A phenylalanine closes the sequence of this target, replication factor A protein 3 from Gymnopilus dilepis, and its ring forms part of the site facing an 80-residue minibinder. None of these binders has been made or assayed, so all structures and binding effects are computed predictions.

Target sequence: MSQVQSLEKSTRVNASMLPLFKGKMVRLTGKVVQVDKENGVFIVEASDGGQVAVLDNKNVTVKDPIVEVIGKVIEDNCISMATCVNMGCDLDLKLVNDVVNLIHDPRFFGKIF

Starting binder: MNKEEKGINALLIIILALRDISEGLEEIKKDEEEKEEYKDDLKELFKEMKKELEKISNEKLKKKVLKKLKEIFDEFLEIQ

That ring is the target's Phe113, in a loop region with Arg107, Phe108, Lys111 and Ile112. The site also includes a helix bearing Leu95, Asp98, Val99 and Leu102, and strands bearing Glu68 and Met87. At the start, the binder's first helix touches Met87 and Leu95, its second touches Phe113, and its third runs along the target's helix and loop. Each round makes replacements in the binder's parent sequence, the best design so far.

In round 1, are Glu48Leu and Ile56Val positive, negative or null for predicted affinity?

Result: Positive, most likely, and this becomes the parent sequence. In the third helix, Leu48 gives up glutamate's salt bridge to target Arg107, keeps Leu102 and gains Phe108. Val56, in a loop, largely withdraws from target Leu95. A nonpolar side chain between leucine and phenylalanine plausibly helps, though neither replacement is tried alone.

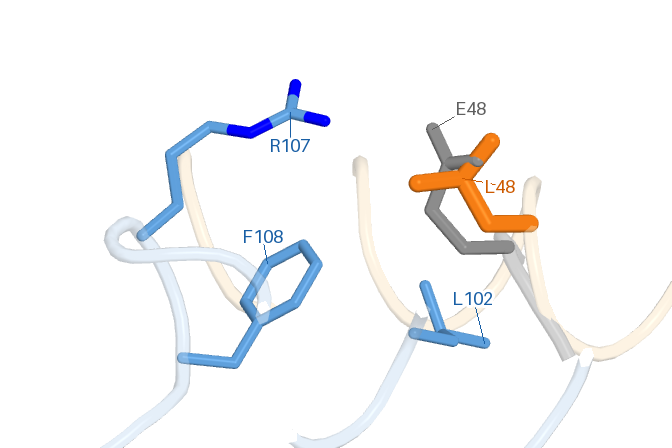
Glu48Leu beside Leu102, Arg107 and Phe108, with the old side chain gray, the new one orange and target residues blue. The close-ups each come from a single predicted structure, whose polar contacts are dashed; only those that persist from model to model count as bonds in the text.

Suppose round 2 brings Leu11Arg and Gly24Leu. Would this be a poorer binder?

Result: Yes, a far poorer one by prediction, so the parent stays. The variant cannot be placed reliably on the target. In the parent, first-helix Leu11 has no lasting contact and second-helix Gly24 grazes target Ile112. Leucine may not fit where glycine sits, but that is only an inference.

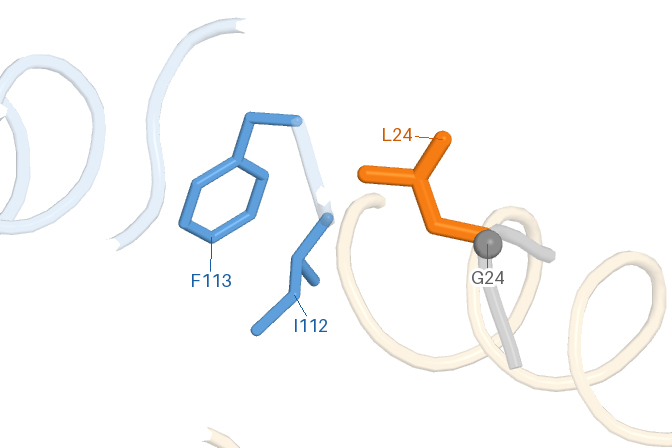
Gly24Leu near the target's Ile112 and Phe113.

Which way does binding move in round 3, with Asn9Val and Glu52Arg?

Result: No real change is predicted, and the parent is kept. Like the asparagine before it, first-helix Val9 only brushes target Met87 and Leu91. Third-helix Arg52 removes a like-charge pairing with target Asp98 and adds packing on Leu95 and Leu102. These attractive-looking contacts bring the pair no net gain.

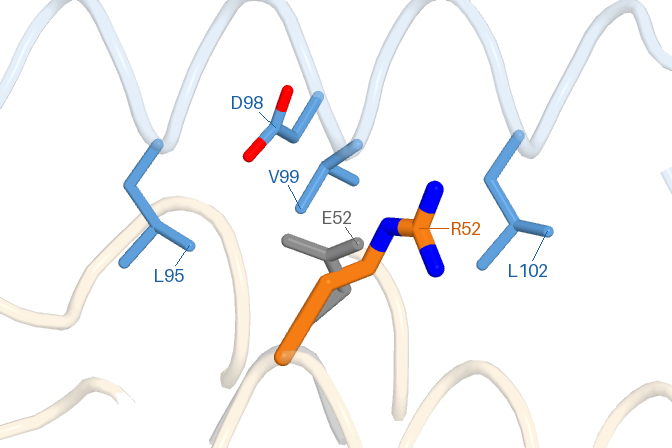
Glu52Arg among the target's Leu95, Asp98, Val99 and Leu102.

Is the round 4 variant, Leu16Arg with Asp41Glu, better, worse or a tie?

Result: Worse, as modelled, and it is set aside. First-helix Leu16 lies against target Arg12. Arginine there reaches Met87 and forms a salt bridge with Glu68, but also puts positive charge beside Arg12. In the third helix, Glu41 keeps target Phe108 but loses aspartate's salt bridge to Lys111. Either cost could outweigh the new bridge.

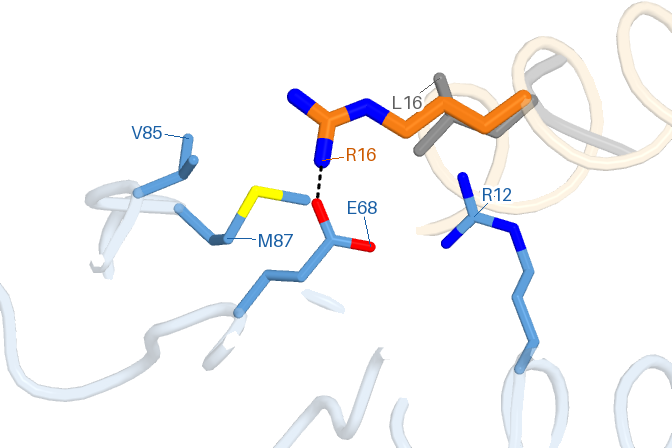
Leu16Arg with the target's Arg12, Glu68, Val85 and Met87.

How do Leu11Arg, Ile14Arg and Leu42Ala rate for predicted affinity in round 5?

Result: Strongly positive, most likely, giving a new parent sequence. The binder shifts its pose. Position 14, in the first helix, leaves target Leu95 for the strands, where arginine packs on Glu68, Val85 and Met87 and forms a salt bridge with Glu68. It also makes a backbone hydrogen bond with Arg12, despite the nearby positive charges of Arg12 and Arg27. Arg11 settles on Met87, while third-helix Ala42 loosens its contact with Ile112.

The binder's Ile15 now meets target Leu91 and Val96, and Leu16 meets Leu95. Arginine's long stem and charged tip seem well suited to position 14, although the three replacements share the credit. Leu11Arg appears here too, which points to Gly24Leu as the trouble in round 2.

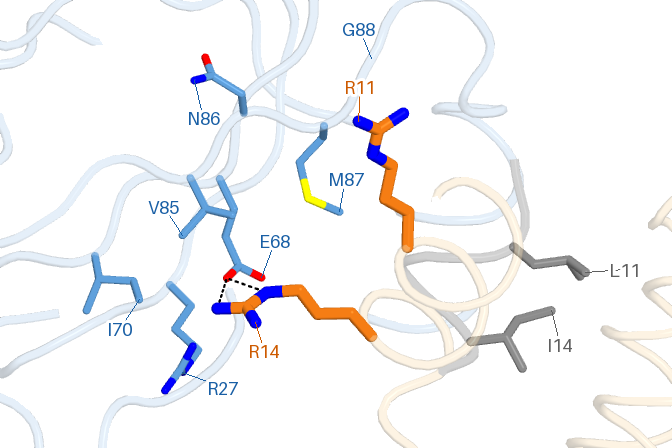
Ile14Arg and Leu11Arg near the target's Arg27, Glu68, Val85 and Met87, with the old binder laid onto the new pose.

Would Leu12Met and Asp41Ile, in round 6, make a poorer binder?

Result: No, it is expected to be about as good, and the parent stands. First-helix Met12 firms up a faint contact with target Leu95. Ile41 retains Phe108 and trades the Lys111 salt bridge for packing on Ile112, so that bridge appears dispensable.

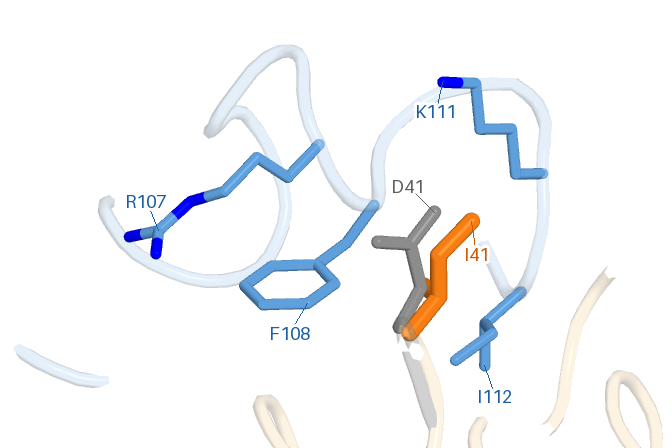
Asp41Ile beside the target's Arg107, Phe108, Lys111 and Ile112.

In what direction do Ile21Phe and Asp41Val take binding in round 7?

Result: Steeply downward in the prediction, so neither is kept. Second-helix Ile21 packs on target Phe113, whereas the larger phenylalanine hardly reaches it. Val41 keeps Phe108 and loses the Lys111 bridge, without reaching Ile112 as isoleucine does. Since round 6 tolerates losing that bridge, a poorly fitting ring at 21 is the likelier cause.

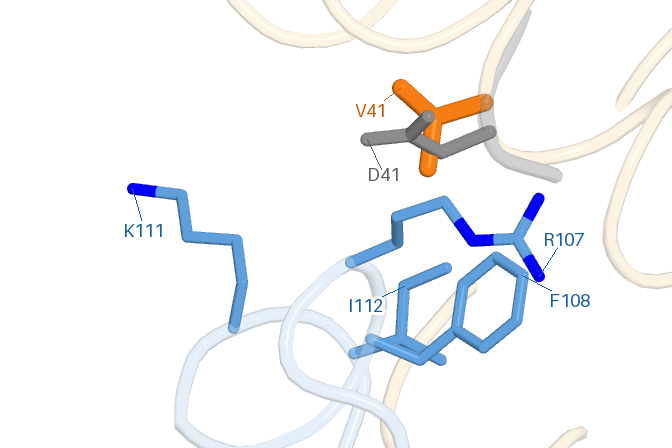
Asp41Val beside the target's Arg107, Phe108, Lys111 and Ile112.

Better, worse or a tie: where do Ile15Leu and Ile28Asp fall in round 8?

Result: Far worse, as computed, and the parent remains. No dependable pose emerges. In the parent, Ile15 rests on target Leu91 and Val96, and second-helix Ile28 rests on Ile112. A charged aspartate is a poor partner for that nonpolar residue, though the change of shape at 15 may also matter.

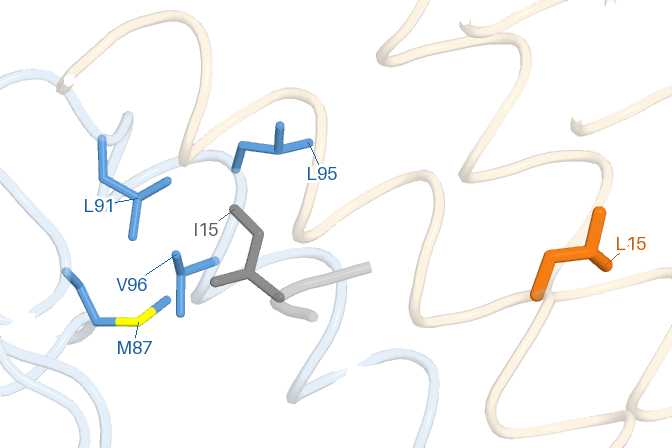
Ile15Leu near the target's Met87, Leu91, Leu95 and Val96, with the variant laid onto the earlier design's pose.

Are Gly24Trp and Tyr38Trp, in round 9, positive, negative or null for predicted affinity?

Result: Strongly negative, most likely, and both are dropped. Trp24 packs on target Lys111 and Ile112, and third-helix Trp38 touches Lys111 as tyrosine does. However, the binder's Leu25 and Ile28 lose Ile112, and Leu16 loses Leu95. Together with round 2, this suggests that bulk at 24 pushes its neighbours off the target.

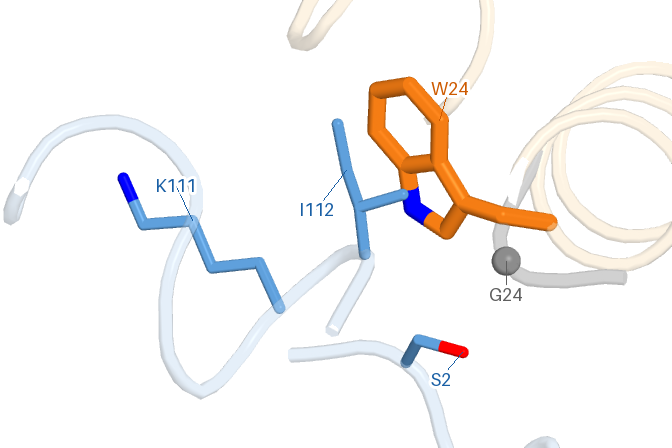
Gly24Trp with the target's Ser2, Lys111 and Ile112.

Suppose Arg11Gly and Met49Gln are present in round 10. Is the binder poorer?

Result: No, it is predicted to do about as well, and the parent is retained. Gly11 gives up target Met87, while third-helix Gln49 skims Leu102 as methionine does. The pose shifts, and the binder's Arg14 loses its hydrogen bond with Arg12 and its packing on Glu68. New hydrogen bonds from the binder's Asn9 to the backbone of Asp90 and Asp92 may compensate.

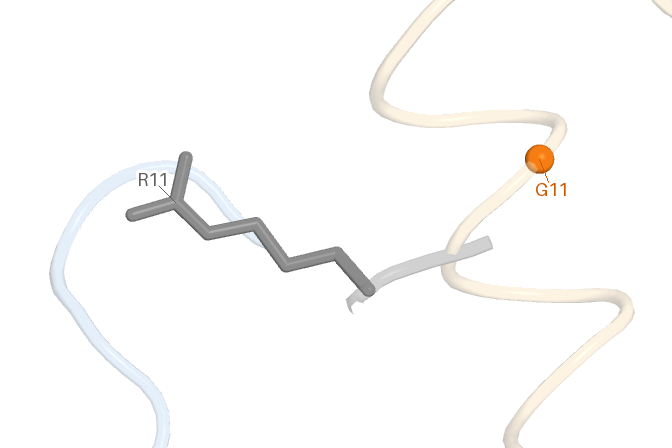
Arg11Gly, with the old binder laid onto the new pose and no target residue near enough to draw.

Where does binding go in round 11, with Glu4Arg and Ile15Ala?

Result: Upward, by prediction, and the variant becomes the parent sequence. First-helix position 4 makes no lasting target contact before or after. Ala15 keeps target Leu91 and releases Val96, while the binder's Met49 gains Val99 and Lys55 gains Leu95. The smaller side chain may let the binder settle more snugly, but the charge reversal at 4 could contribute.

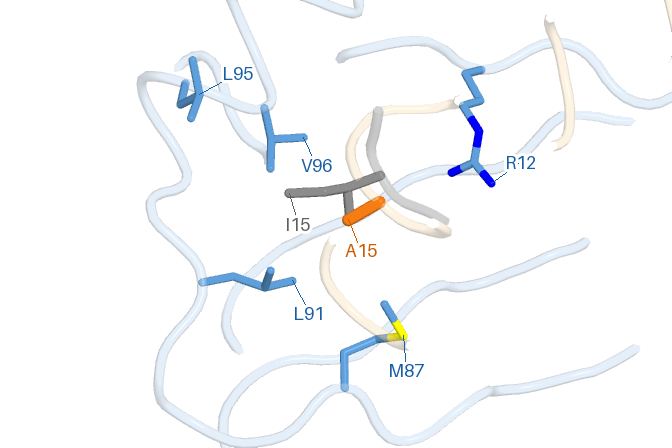
Ile15Ala among the target's Arg12, Met87, Leu91, Leu95 and Val96.

Which tag suits Arg14Glu with Leu48His in round 12: better, worse or tie?

Result: Worse, by a wide computed margin, so the parent holds. Glu14 loses all of arginine's contacts, as might be expected of an acid replacing the partner of target Glu68. The more polar His48 loses Phe108 and only grazes Leu102 and Arg107. The pose shifts, and the first helix gives up packing on Met87, Leu91 and Leu95.

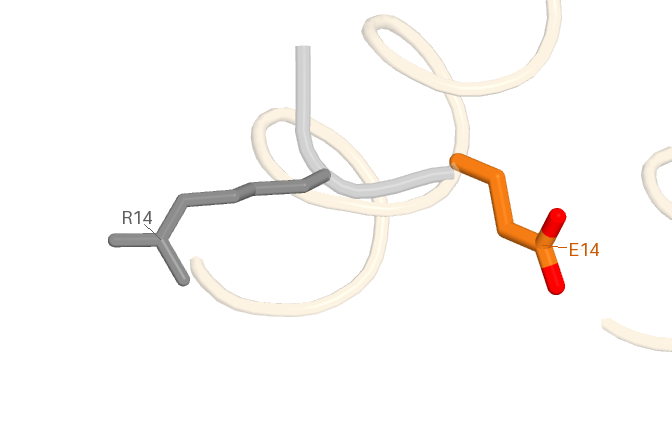
Arg14Glu, with the old binder laid onto the new pose and no target residue within drawing range.

How should Ala17Gly and Asp41Ile be rated for predicted affinity in round 13?

Result: Null, most likely, leaving the parent unchanged. Position 17, in the loop after the first helix, touches the target's Arg12 and Val99 only lightly with either residue. Ile41 again adds Ile112 to its Phe108 contact, and again the variant gains nothing overall.

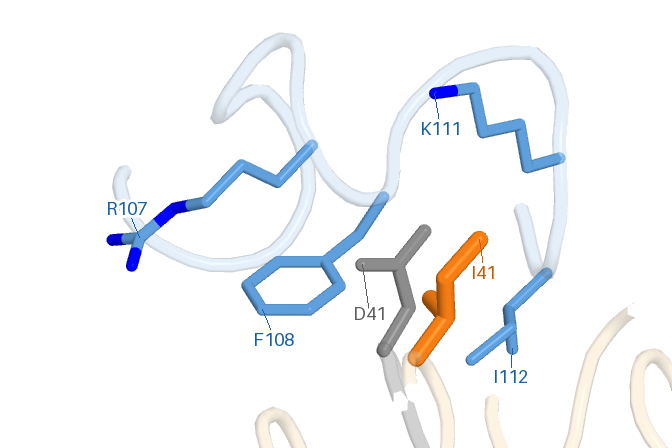
Asp41Ile near the target's Arg107, Phe108, Lys111 and Ile112.

With Arg14Leu and Leu16Met in round 14, would the binder be poorer?

Result: Yes, much poorer in the model, and the variant is discarded. Leu14 cannot form the bridge to target Glu68 and turns to Leu95, as the original isoleucine did. Met16 leaves Leu95, Val96 and Val99 for Arg12 and Met87. The shifted pose suggests that Arg14 and Leu16 together hold the first helix in place.

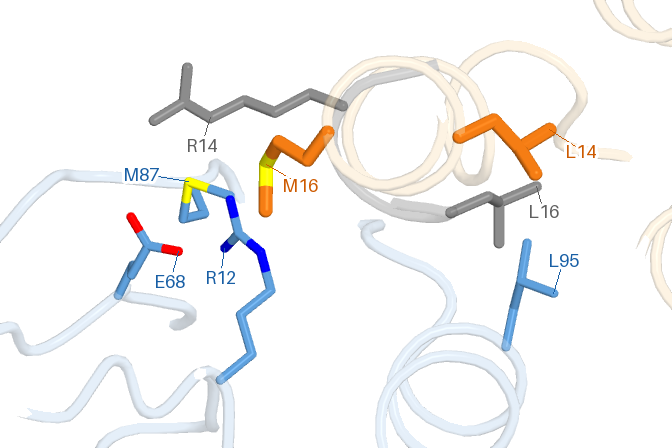
Arg14Leu and Leu16Met with the target's Arg12, Glu68, Met87 and Leu95, the old binder laid onto the new pose.

Which way do Leu12Met, Ala17Gly and Glu52Arg send binding in round 15?

Result: Downward, as predicted, and the parent stays. Met12 packs more fully on target Leu91, Gly17 loses faint contacts with Val99 and Ile103, and Arg52 adds Leu102 while relieving the like-charge pairing with Asp98. The binder's Lys55 loses Leu95. Each replacement has appeared in a tie, and the contacts do not clearly explain this decline.

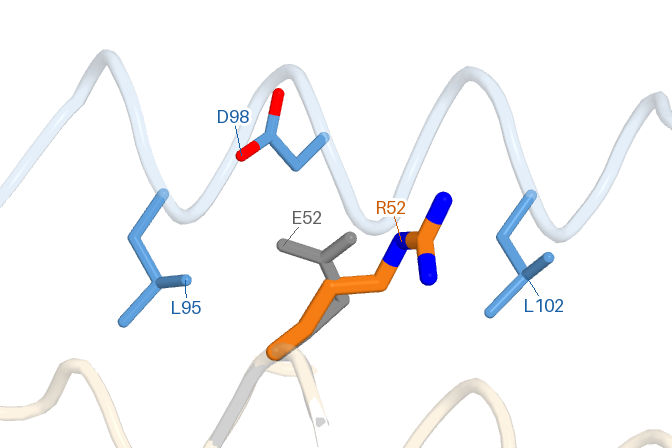
Glu52Arg beside the target's Leu95, Asp98 and Leu102.

Is round 16, with Ala15Ile and Asp20Phe, better, worse or a tie?

Result: Far worse by prediction, with no trustworthy pose, so neither is adopted. In the parent, Ala15 touches target Leu91, while second-helix Asp20 packs on Arg12 and Phe113 and forms a salt bridge with Arg12. Earlier parents accommodate Ile15, so replacing that small acid with a bulky, uncharged ring is the likelier problem.

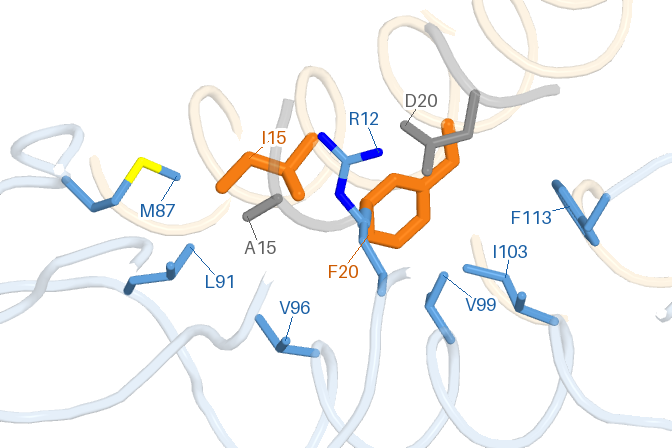
Asp20Phe and Ala15Ile among the target's Arg12, Met87, Leu91, Val96, Val99, Ile103 and Phe113.

The best design is the round 11 variant, carrying Glu4Arg, Leu11Arg, Ile14Arg, Ile15Ala, Leu42Ala, Glu48Leu and Ile56Val. Its interface is modelled with confidence, and it is predicted to bind far better than the start.

Final binder: MNKREKGINARLIRALALRDISEGLEEIKKDEEEKEEYKDDAKELFKLMKKELEKVSNEKLKKKVLKKLKEIFDEFLEIQ

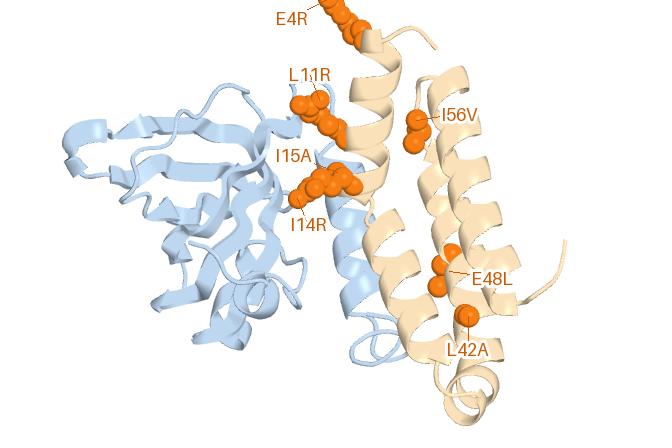
The final complex, with the target pale blue, the binder pale orange and side chains that differ from the start as orange spheres.

The predictions favor a nonpolar core supported by well-placed charges. On the binder, they favor arginine at 14 against target Glu68, Val85 and Met87, and aspartate at 20 against Arg12. Alanine suits 15 beside Leu91, and leucine suits 16 on Leu95, Val96 and Val99. Aliphatic side chains at 21, 25, 28, 45 and 48 cover the target's Leu102, Phe108, Ile112 and Phe113, while the binder's Glu44 and Lys55 pair with Arg107 and Asp98.

Positions 11, 41 and 52 appear more forgiving, and extra contacts at 41 or 52 bring no predicted gain. The predictions disfavor bulk at 24, aromatic rings at 20 or 21, an acid at 28, arginine or methionine at 16, and losing arginine at 14. Because replacements always come in groups, each of these preferences remains an inference.